# Reading the interface of a minibinder for a cyanobacterial PemK family protein

The target, a PemK family protein from Cyanophyceae (possibly a single domain of it): MKLKKGNIVLAEFPFTDLSQKKLRPALVLWASSTIDEITICFISSQNVTSLSLDEFALNASDPEFYSTGLRVSSKVRVTRIVTLEQRLIVRRLGELGNF

The starting binder, 94 residues long: QEEEDEEELKEALKLHRSVMKIIRAEAIKLLKELRKEYKNSKSYLKYYIEIIEVLAKYFLKARKSFGGDREAFRRANRPYFAELLEEEEEEDEQ

The two are predicted to dock like this:
């Protein structure tokens, strides 16, 4: 799977207790072509009508929403940035806007 | 030996958190400007690409601070990641 900035992906996030894994959508900020690393920020479907200063909405009513692959209105939490191993990306859902 | 490695990791973690604080401040500034420019437009998603490129640039700066030592970067990133997961878990419970 080739990943690039602007892709929206489904990522596997392990809990610290290792009893569960959680699948969450994320926005790709950067994907390495040479090493097993990808930098993402979190996407949440919770509290999407109440945005913090470091969030922006992806509303299902937006004309470009189709390209995201998201099923419900969501928010991008742009400061919640983490680098993961690319193997934790389960699949690509879509992309943010028109690149 | 191990004592020196522990001290180096502590300094690397401090640097990682410092850079992430800068990235957060820049992201908030960019979002404020974007909201001001496009508050009446529904077709503004293309401008979030500019935010993505700026954030990616600052994150690469954080990696450069480790001098190409990817294991040190991963060790510093791990506790930061754990904090983010706990915050996301609390958000989900609301």
């Amino acid at each position: 799977m080739k990943l690039k900035k602007g892709n929206i992906v489904l990522a596997e996030f392990p809990f610290t207790d290792l009893s569960q894994k959680k699948l969450r959508p994320a926005l790709v900020l950067w994907a390495s072509s040479t090493i097993d690393e990808i930098t993402i920020c979190f996407i949440s479907s919770q509290n999407v009508t109440s945005l913090s200063l470091d969030e922006f909405a992806l509303n299902a009513s937006d004309p470009e929403f189709y390209s995201t692959g998201l099923r419900v209105s969501s928010k991008v939490r742009v400061t919640r940035i983490v680098t993961l191993e690319q193997r934790l990306i389960v699949r690509r859902l879509g992309e943010l806007g028109n690149f | 030996q191990e004592e020196e490695d522990e001290e180096e990791l502590k300094e690397a973690l401090k640097l990682h958190r410092s850079v992430m604080k800068i990235i957060r401040a820049e992201a908030i500034k960019l979002l404020k400007e974007l909201r001001k420019e496009y508050k009446n437009s529904k077709s503004y998603l293309k401008y979030y690409i500019e935010i993505i490129e700026v954030l990616a640039k600052y994150f690469l700066k954080a990696r450069k601070s480790f001098g190409g030592d990817r294991e040190a970067f991963r060790r510093a990133n791990r506790p930061y990641f754990a904090e983010l997961l706990e915050e996301e878990e609390e958000e989900d419970e609301q």

The site is a set of target strands and loops where hydrophobic residues such as Phe13, Leu29, Phe42, Phe56 and Val78 lie among charged ones. Binder helix 1 runs past target residues 53–56 and 79–81, helix 2 reaches from Phe99 to Trp30, and helix 3 covers Phe42 and ends in an acidic stretch near Arg24, Arg77 and Arg80.

Nothing here has been assayed: all structures and effects on binding are model predictions. Every mutation is in the binder, and each mutant is made from and compared with the incumbent, the best design so far.

## Helices 1 and 2 against the strands and loops

L55H ranks far lower than the starting design. Binder Leu55, in helix 2, rests against target Val78, whereas the histidine mutant cannot be placed on the target with confidence. A polar ring probably suits this hydrophobic spot poorly, though there is no reliable structure to check that against.

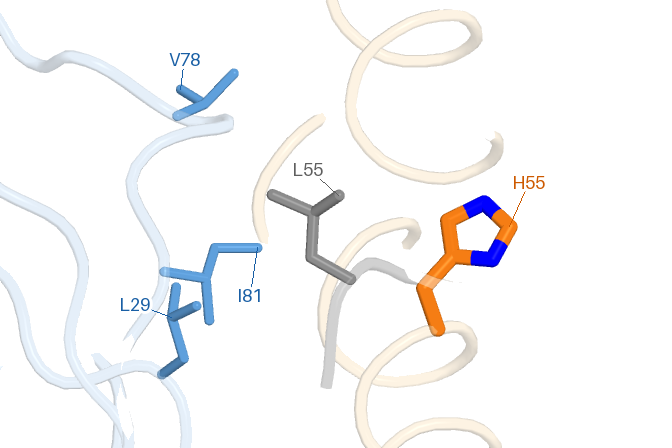
L55H overlaid on the earlier design's pose near target Leu29, Val78 and Ile81, with the old side chain gray, the new one orange and target residues blue. These views use one predicted model apiece and draw its polar contacts as dashes; a bond that most other predictions lack is treated as absent in the text.

I49T has a positive predicted effect and becomes the incumbent. Isoleucine at this helix 2 position lies against target Phe99. Threonine keeps that contact and adds a hydrogen bond to the backbone of target Asn98, while binder Tyr48 gains one to target Asp62. Having both a methyl and a hydroxyl seems useful where an aromatic ring adjoins available backbone.

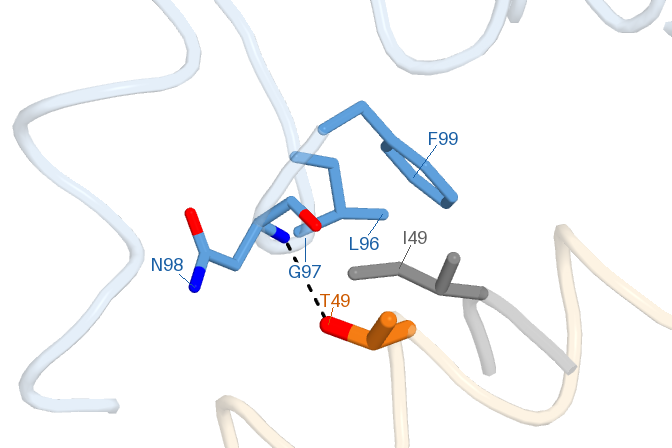
I49T beside target Leu96, Gly97, Asn98 and Phe99.

With L31K, the modelled interaction gets much weaker. Binder Leu31, in helix 1, covers target Asp54, Glu55, Phe56 and Val78. Lysine trades this for hydrogen bonds to the backbone of target Ser52 and Glu55, and binder Arg35 loses its own bond to the Glu55 backbone. The long, charged side chain may be competing with its neighbour.

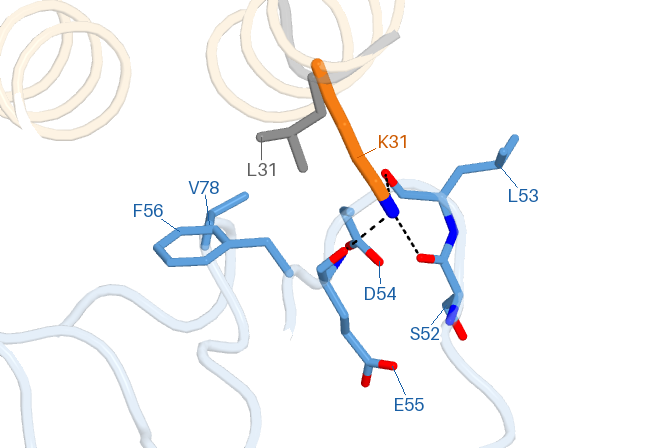
L31K with target residues 52–56 and Val78.

Y48N also ranks far lower. In helix 2, Tyr48 spans target Phe56, Leu58, Glu64 and Leu96 and hydrogen-bonds to Asp62. Asparagine reaches only Phe56 and Leu96, and binder Tyr44 and Thr49 lose their hydrogen bonds to target Glu64 and Asn98. The large ring appears to seat this whole end of the helix.

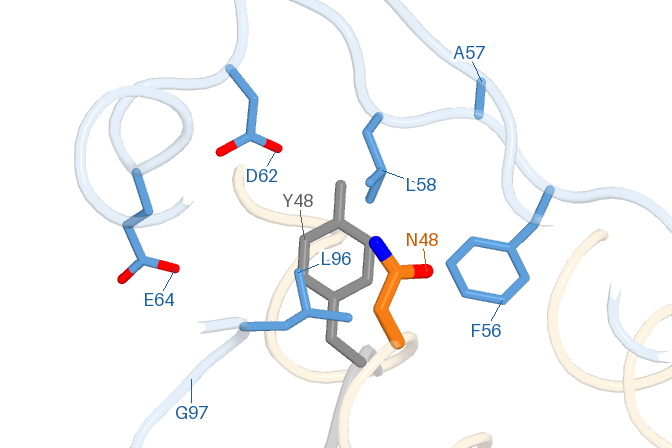
Y48N among target Phe56, Leu58, Asp62, Glu64 and Leu96.

L31V ranks about level with the incumbent, so leucine stays. Of leucine's target partners, valine retains only Phe56, but binder Ala27 now meets target Val78. Full coverage by residue 31 seems dispensable, which suggests that lysine's problem goes beyond lost packing.

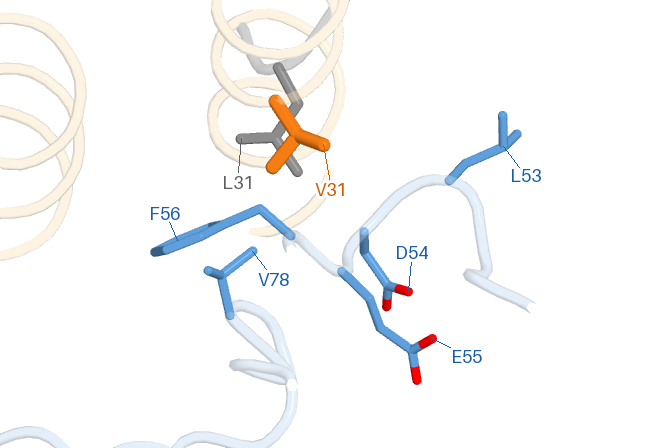
L31V with target residues 53–56 and Val78.

For T49V, the predicted effect is negative. Valine has nearly threonine's shape and still touches target Phe99, but it has no hydroxyl to bond to the Asn98 backbone. This close comparison points to the hydrogen bond as the reason threonine outranks both valine and isoleucine.

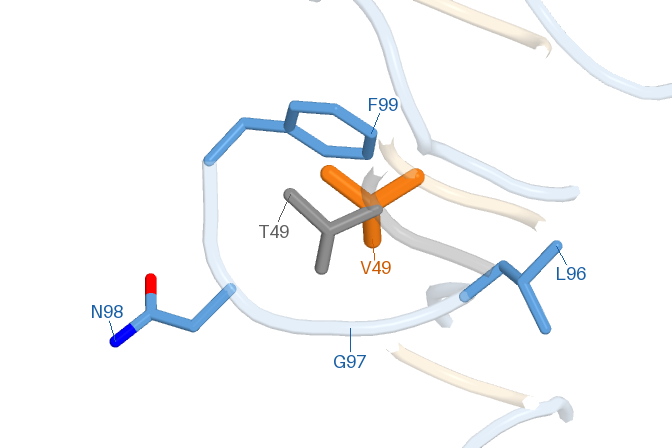
T49V beside target Asn98 and Phe99.

E53D leaves the modelled interaction essentially unchanged and is not kept. Both acids at this helix 2 position form a salt bridge with target Lys5 and touch Phe99. The flexible lysine can presumably accommodate either length.

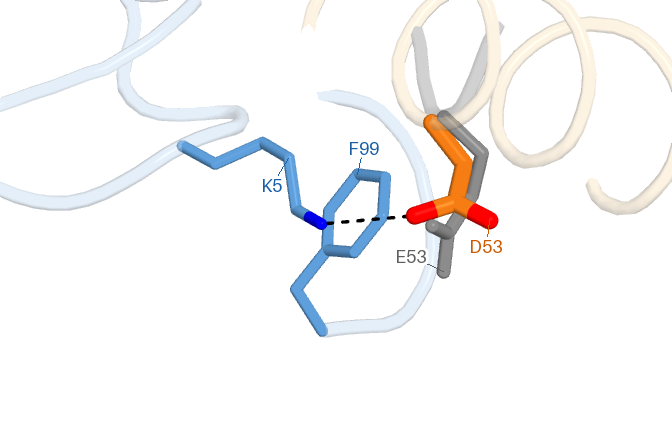
E53D with target Lys5 and Phe99.

The predicted effect of F59N is strongly negative. Binder Phe59, further along helix 2, sits against target Trp30 and Thr39, and asparagine keeps only Thr39. Some distance away, binder Ser43, Tyr44 and Tyr48 lose hydrogen bonds to target Glu64 and Asp62. Replacing the ring with a small polar amide may therefore disturb how the entire helix lies.

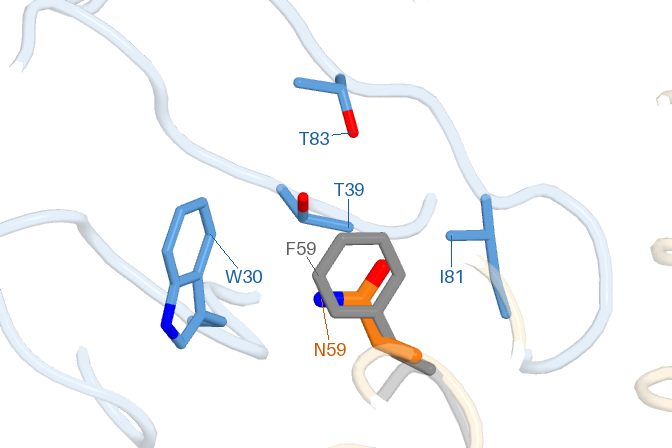
F59N with target Trp30, Thr39, Ile81 and Thr83.

## The acidic end of helix 3

D92E ranks higher and is the new incumbent. Either acid pairs with target Arg24, so the visible differences lie nearby. Binder Glu88 and Glu91 gain salt bridges to target Arg80, and Glu91 leaves both its partner Lys75 and the like charge of target Glu55. The extra methylene may let this stretch settle better among the arginines.

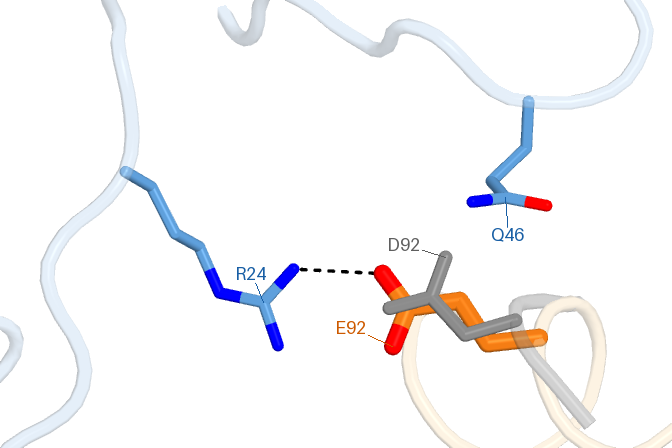
D92E near target Arg24 and Gln46.

E89D makes the modelled interaction weaker. Binder Glu89 pairs with target Lys22, and aspartate pairs with both Lys22 and Arg24, while binder Glu88 loses its bridge to target Arg80. That rearrangement could be the cost, but the contacts give no clear explanation. An added salt bridge need not improve a design.

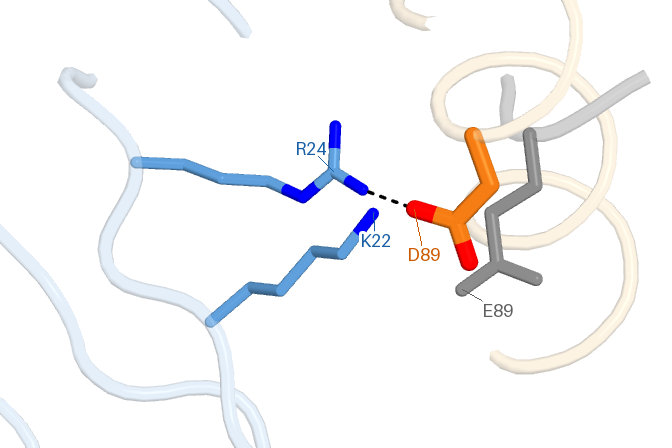
E89D near target Lys22 and Arg24.

## Helix 2 near target Phe56, Lys5 and Glu64

Y47F/A56E has a roughly neutral predicted effect, and neither mutation is carried forward. Binder Tyr47 only grazes target Phe56, and phenylalanine makes fuller contact. Binder Ala56 hardly reaches target Lys5 and Leu29, whereas glutamate lies against both, touches Trp30 and forms a salt bridge with Lys5. Binder Glu53 loses its own bridge to that lysine, so the charge pair has simply moved.

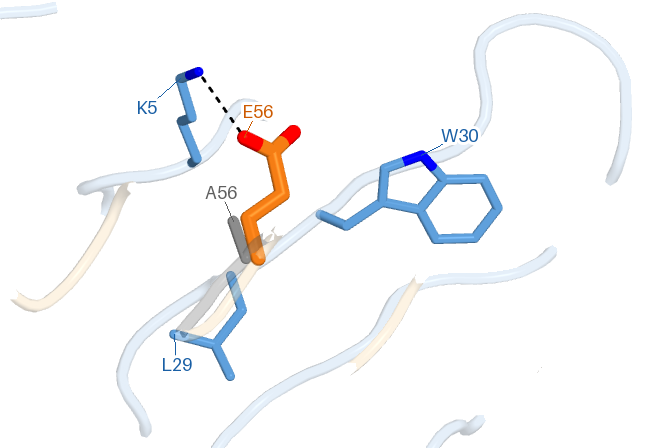
The A56E mutation of Y47F/A56E, with target Lys5, Leu29 and Trp30.

L45S ranks lower. At the start of helix 2, Leu45 nestles against target Glu64, Gly97 and Asn98. Serine preserves the hydrogen bond from the binder backbone to Glu64 but gives up the packing, and binder Ser43 loses its bond to Glu64. Leucine's bulk probably helps hold this corner together.

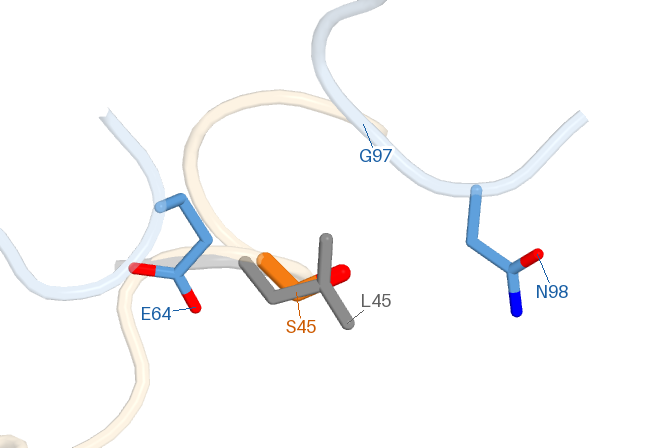
L45S with target Glu64, Gly97 and Asn98.

## Around target Ile81 and Arg77

With H16Y, the modelled interaction gets stronger, and this mutant takes over as incumbent. Histidine at this helix 1 position has no persistent target contact, and tyrosine just brushes target Ile81. Binder Met20 also regains the contact with Ile81 that it lost with D92E. The benefit may be indirect, since tyrosine's own contact explains little.

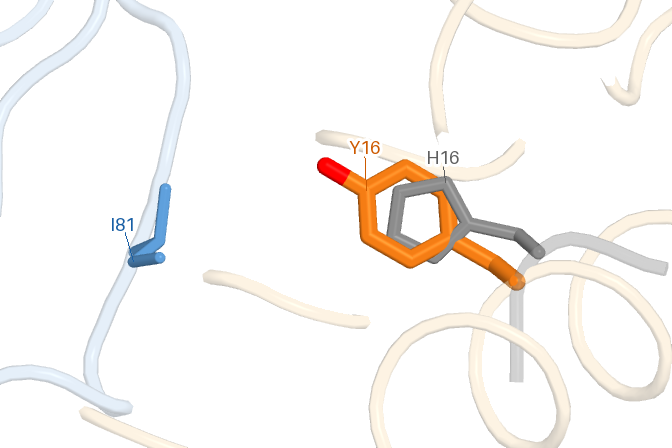
H16Y near target Ile81.

E88D has a negative predicted effect. Binder Glu88, in helix 3, lies against target Phe42 and Arg77 and pairs with Arg77 and Arg80. Aspartate keeps the packing and the Arg77 bridge but exchanges Arg80 for Arg24. Elsewhere, binder Arg74 loses its bridge to target Glu37, and binder Leu85 leaves target Pro14. The shorter acid may pull the helix into a less favorable position.

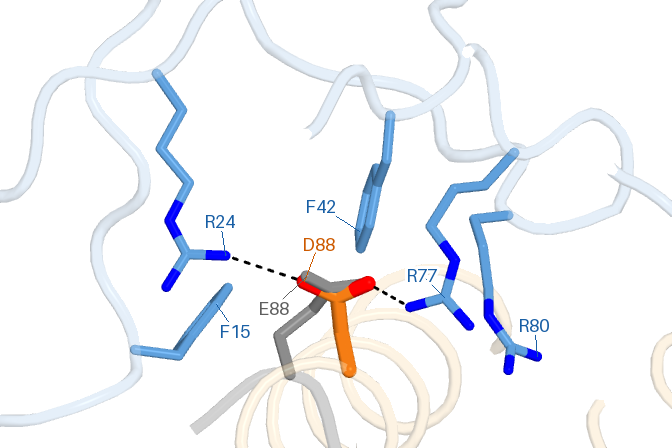
E88D among target Phe15, Arg24, Phe42, Arg77 and Arg80.

## Helix 2 between target Lys5 and Leu96

A56E on its own ranks about the same as the incumbent and is not retained. In place of alanine's light contact with target Lys5 and Leu29, glutamate lies along Lys5 and forms a salt bridge with it. Binder Glu53 again loses its bridge, suggesting that a second acid only competes for the same partner.

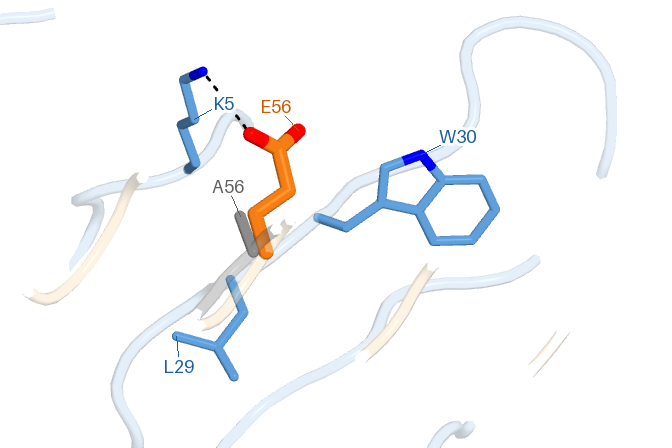
A56E with target Lys5, Leu29 and Trp30.

For Y48P/E53Q, the modelled interaction gets weaker. Proline at binder position 48 touches target Leu96 and Gly97 but abandons tyrosine's contacts with Phe56, Leu58, Asp62 and Glu64. Glutamine at 53 stays against target Phe99 but has no charge to pair with Lys5. Losing the ring is a plausible cause given Y48N, although the two mutations cannot be separated here.

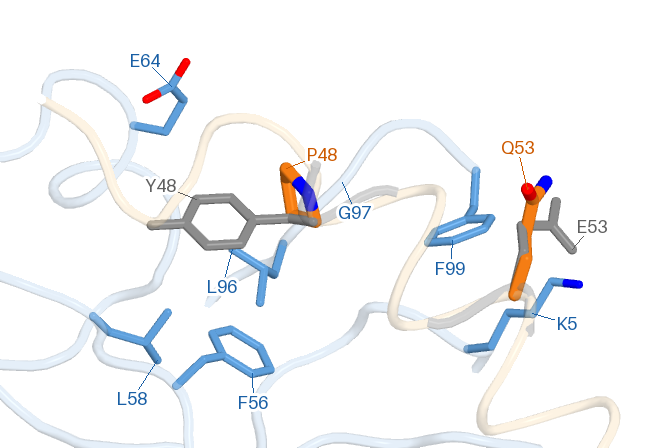
Y48P/E53Q with target Lys5, Phe56, Leu58, Glu64, Leu96 and Phe99.

## Beside target residues 52–56 and the 14–17 loop

L31K, now made on the incumbent carrying I49T/D92E/H16Y, again ranks far lower. Leucine's packing with target Asp54, Glu55 and Val78 gives way to contact with Phe56 and hydrogen bonds to the Ser52 and Glu55 backbone. Binder Arg35 once more loses its bond to target Glu55, which supports the idea that the two positive side chains interfere.

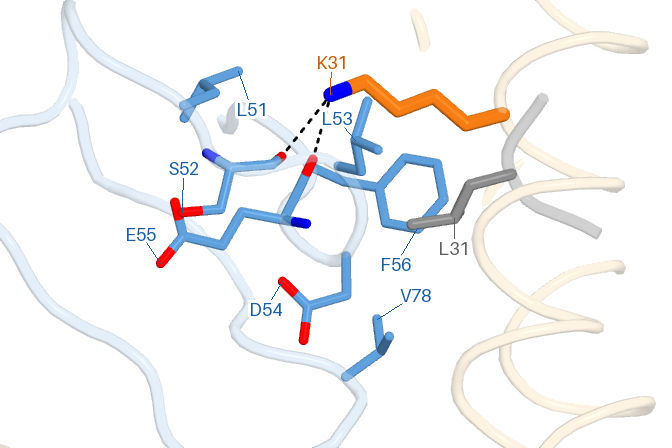
L31K with target residues 51–56 and Val78.

L31N/E89K has a positive predicted effect and becomes the incumbent. Binder Asn31 keeps leucine's contact with target Val78 and hydrogen-bonds to the backbone of Leu53 and Glu55. Unlike lysine, this short, neutral amide leaves binder Arg35 bonded to Glu55. In helix 3, Glu89 had been resting against target Phe15, and Lys89 instead forms a salt bridge with target Asp17. Both changes make chemical sense, but neither is tested alone, so the gain belongs to the pair.

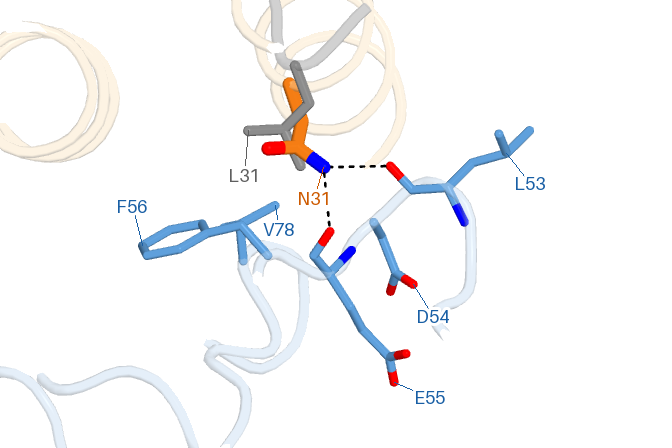
The L31N mutation of L31N/E89K, with target residues 53–56 and Val78.

## The resulting complex

The best design overall carries H16Y/L31N/I49T/E89K/D92E. It ranks far higher than the start, and its interface is predicted with confidence.

Its sequence: QEEEDEEELKEALKLYRSVMKIIRAEAIKLNKELRKEYKNSKSYLKYYTEIIEVLAKYFLKARKSFGGDREAFRRANRPYFAELLEEEKEEEEQ

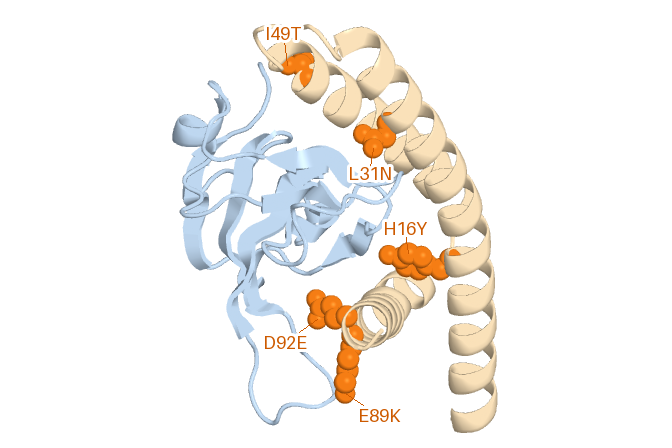
The whole final complex, with the target pale blue, the binder pale orange and side chains that differ from the start as orange spheres.

## What this target wants from a binder

The predictions favor large hydrophobic or aromatic side chains along helix 2: Leu45 by target Gly97 and Asn98, Tyr48 across target Phe56, Leu58 and Leu96, Leu55 against target Leu29 and Val78, and Phe59 at target Thr39. Every polar replacement tried at these positions ranks lower. Binder Ile52, Phe81, Leu84 and Leu85 also pack against the target, though no mutant tests them.

Where target backbone is available, the models favor short polar side chains that can also pack. Thr49 is the clearest case. Asn31 fits the same pattern, with the caveat that it arrives with Lys89, and leucine or valine is tolerated there too. An acid at binder position 53 or 56 can pair with target Lys5, with no predicted gain from having both.

In helix 3, glutamate is favored over aspartate at 88, 89 and 92, and the best design has lysine at 89, facing target Asp17. Tyrosine is favored over histidine at 16. Neither Tyr16 nor Glu92 holds a steady contact in the final model, so their roles are uncertain.

The things to avoid, on these predictions, are lysine at 31, small or polar replacements for the helix 2 anchors, and new polar contacts that come at a neighbour's expense.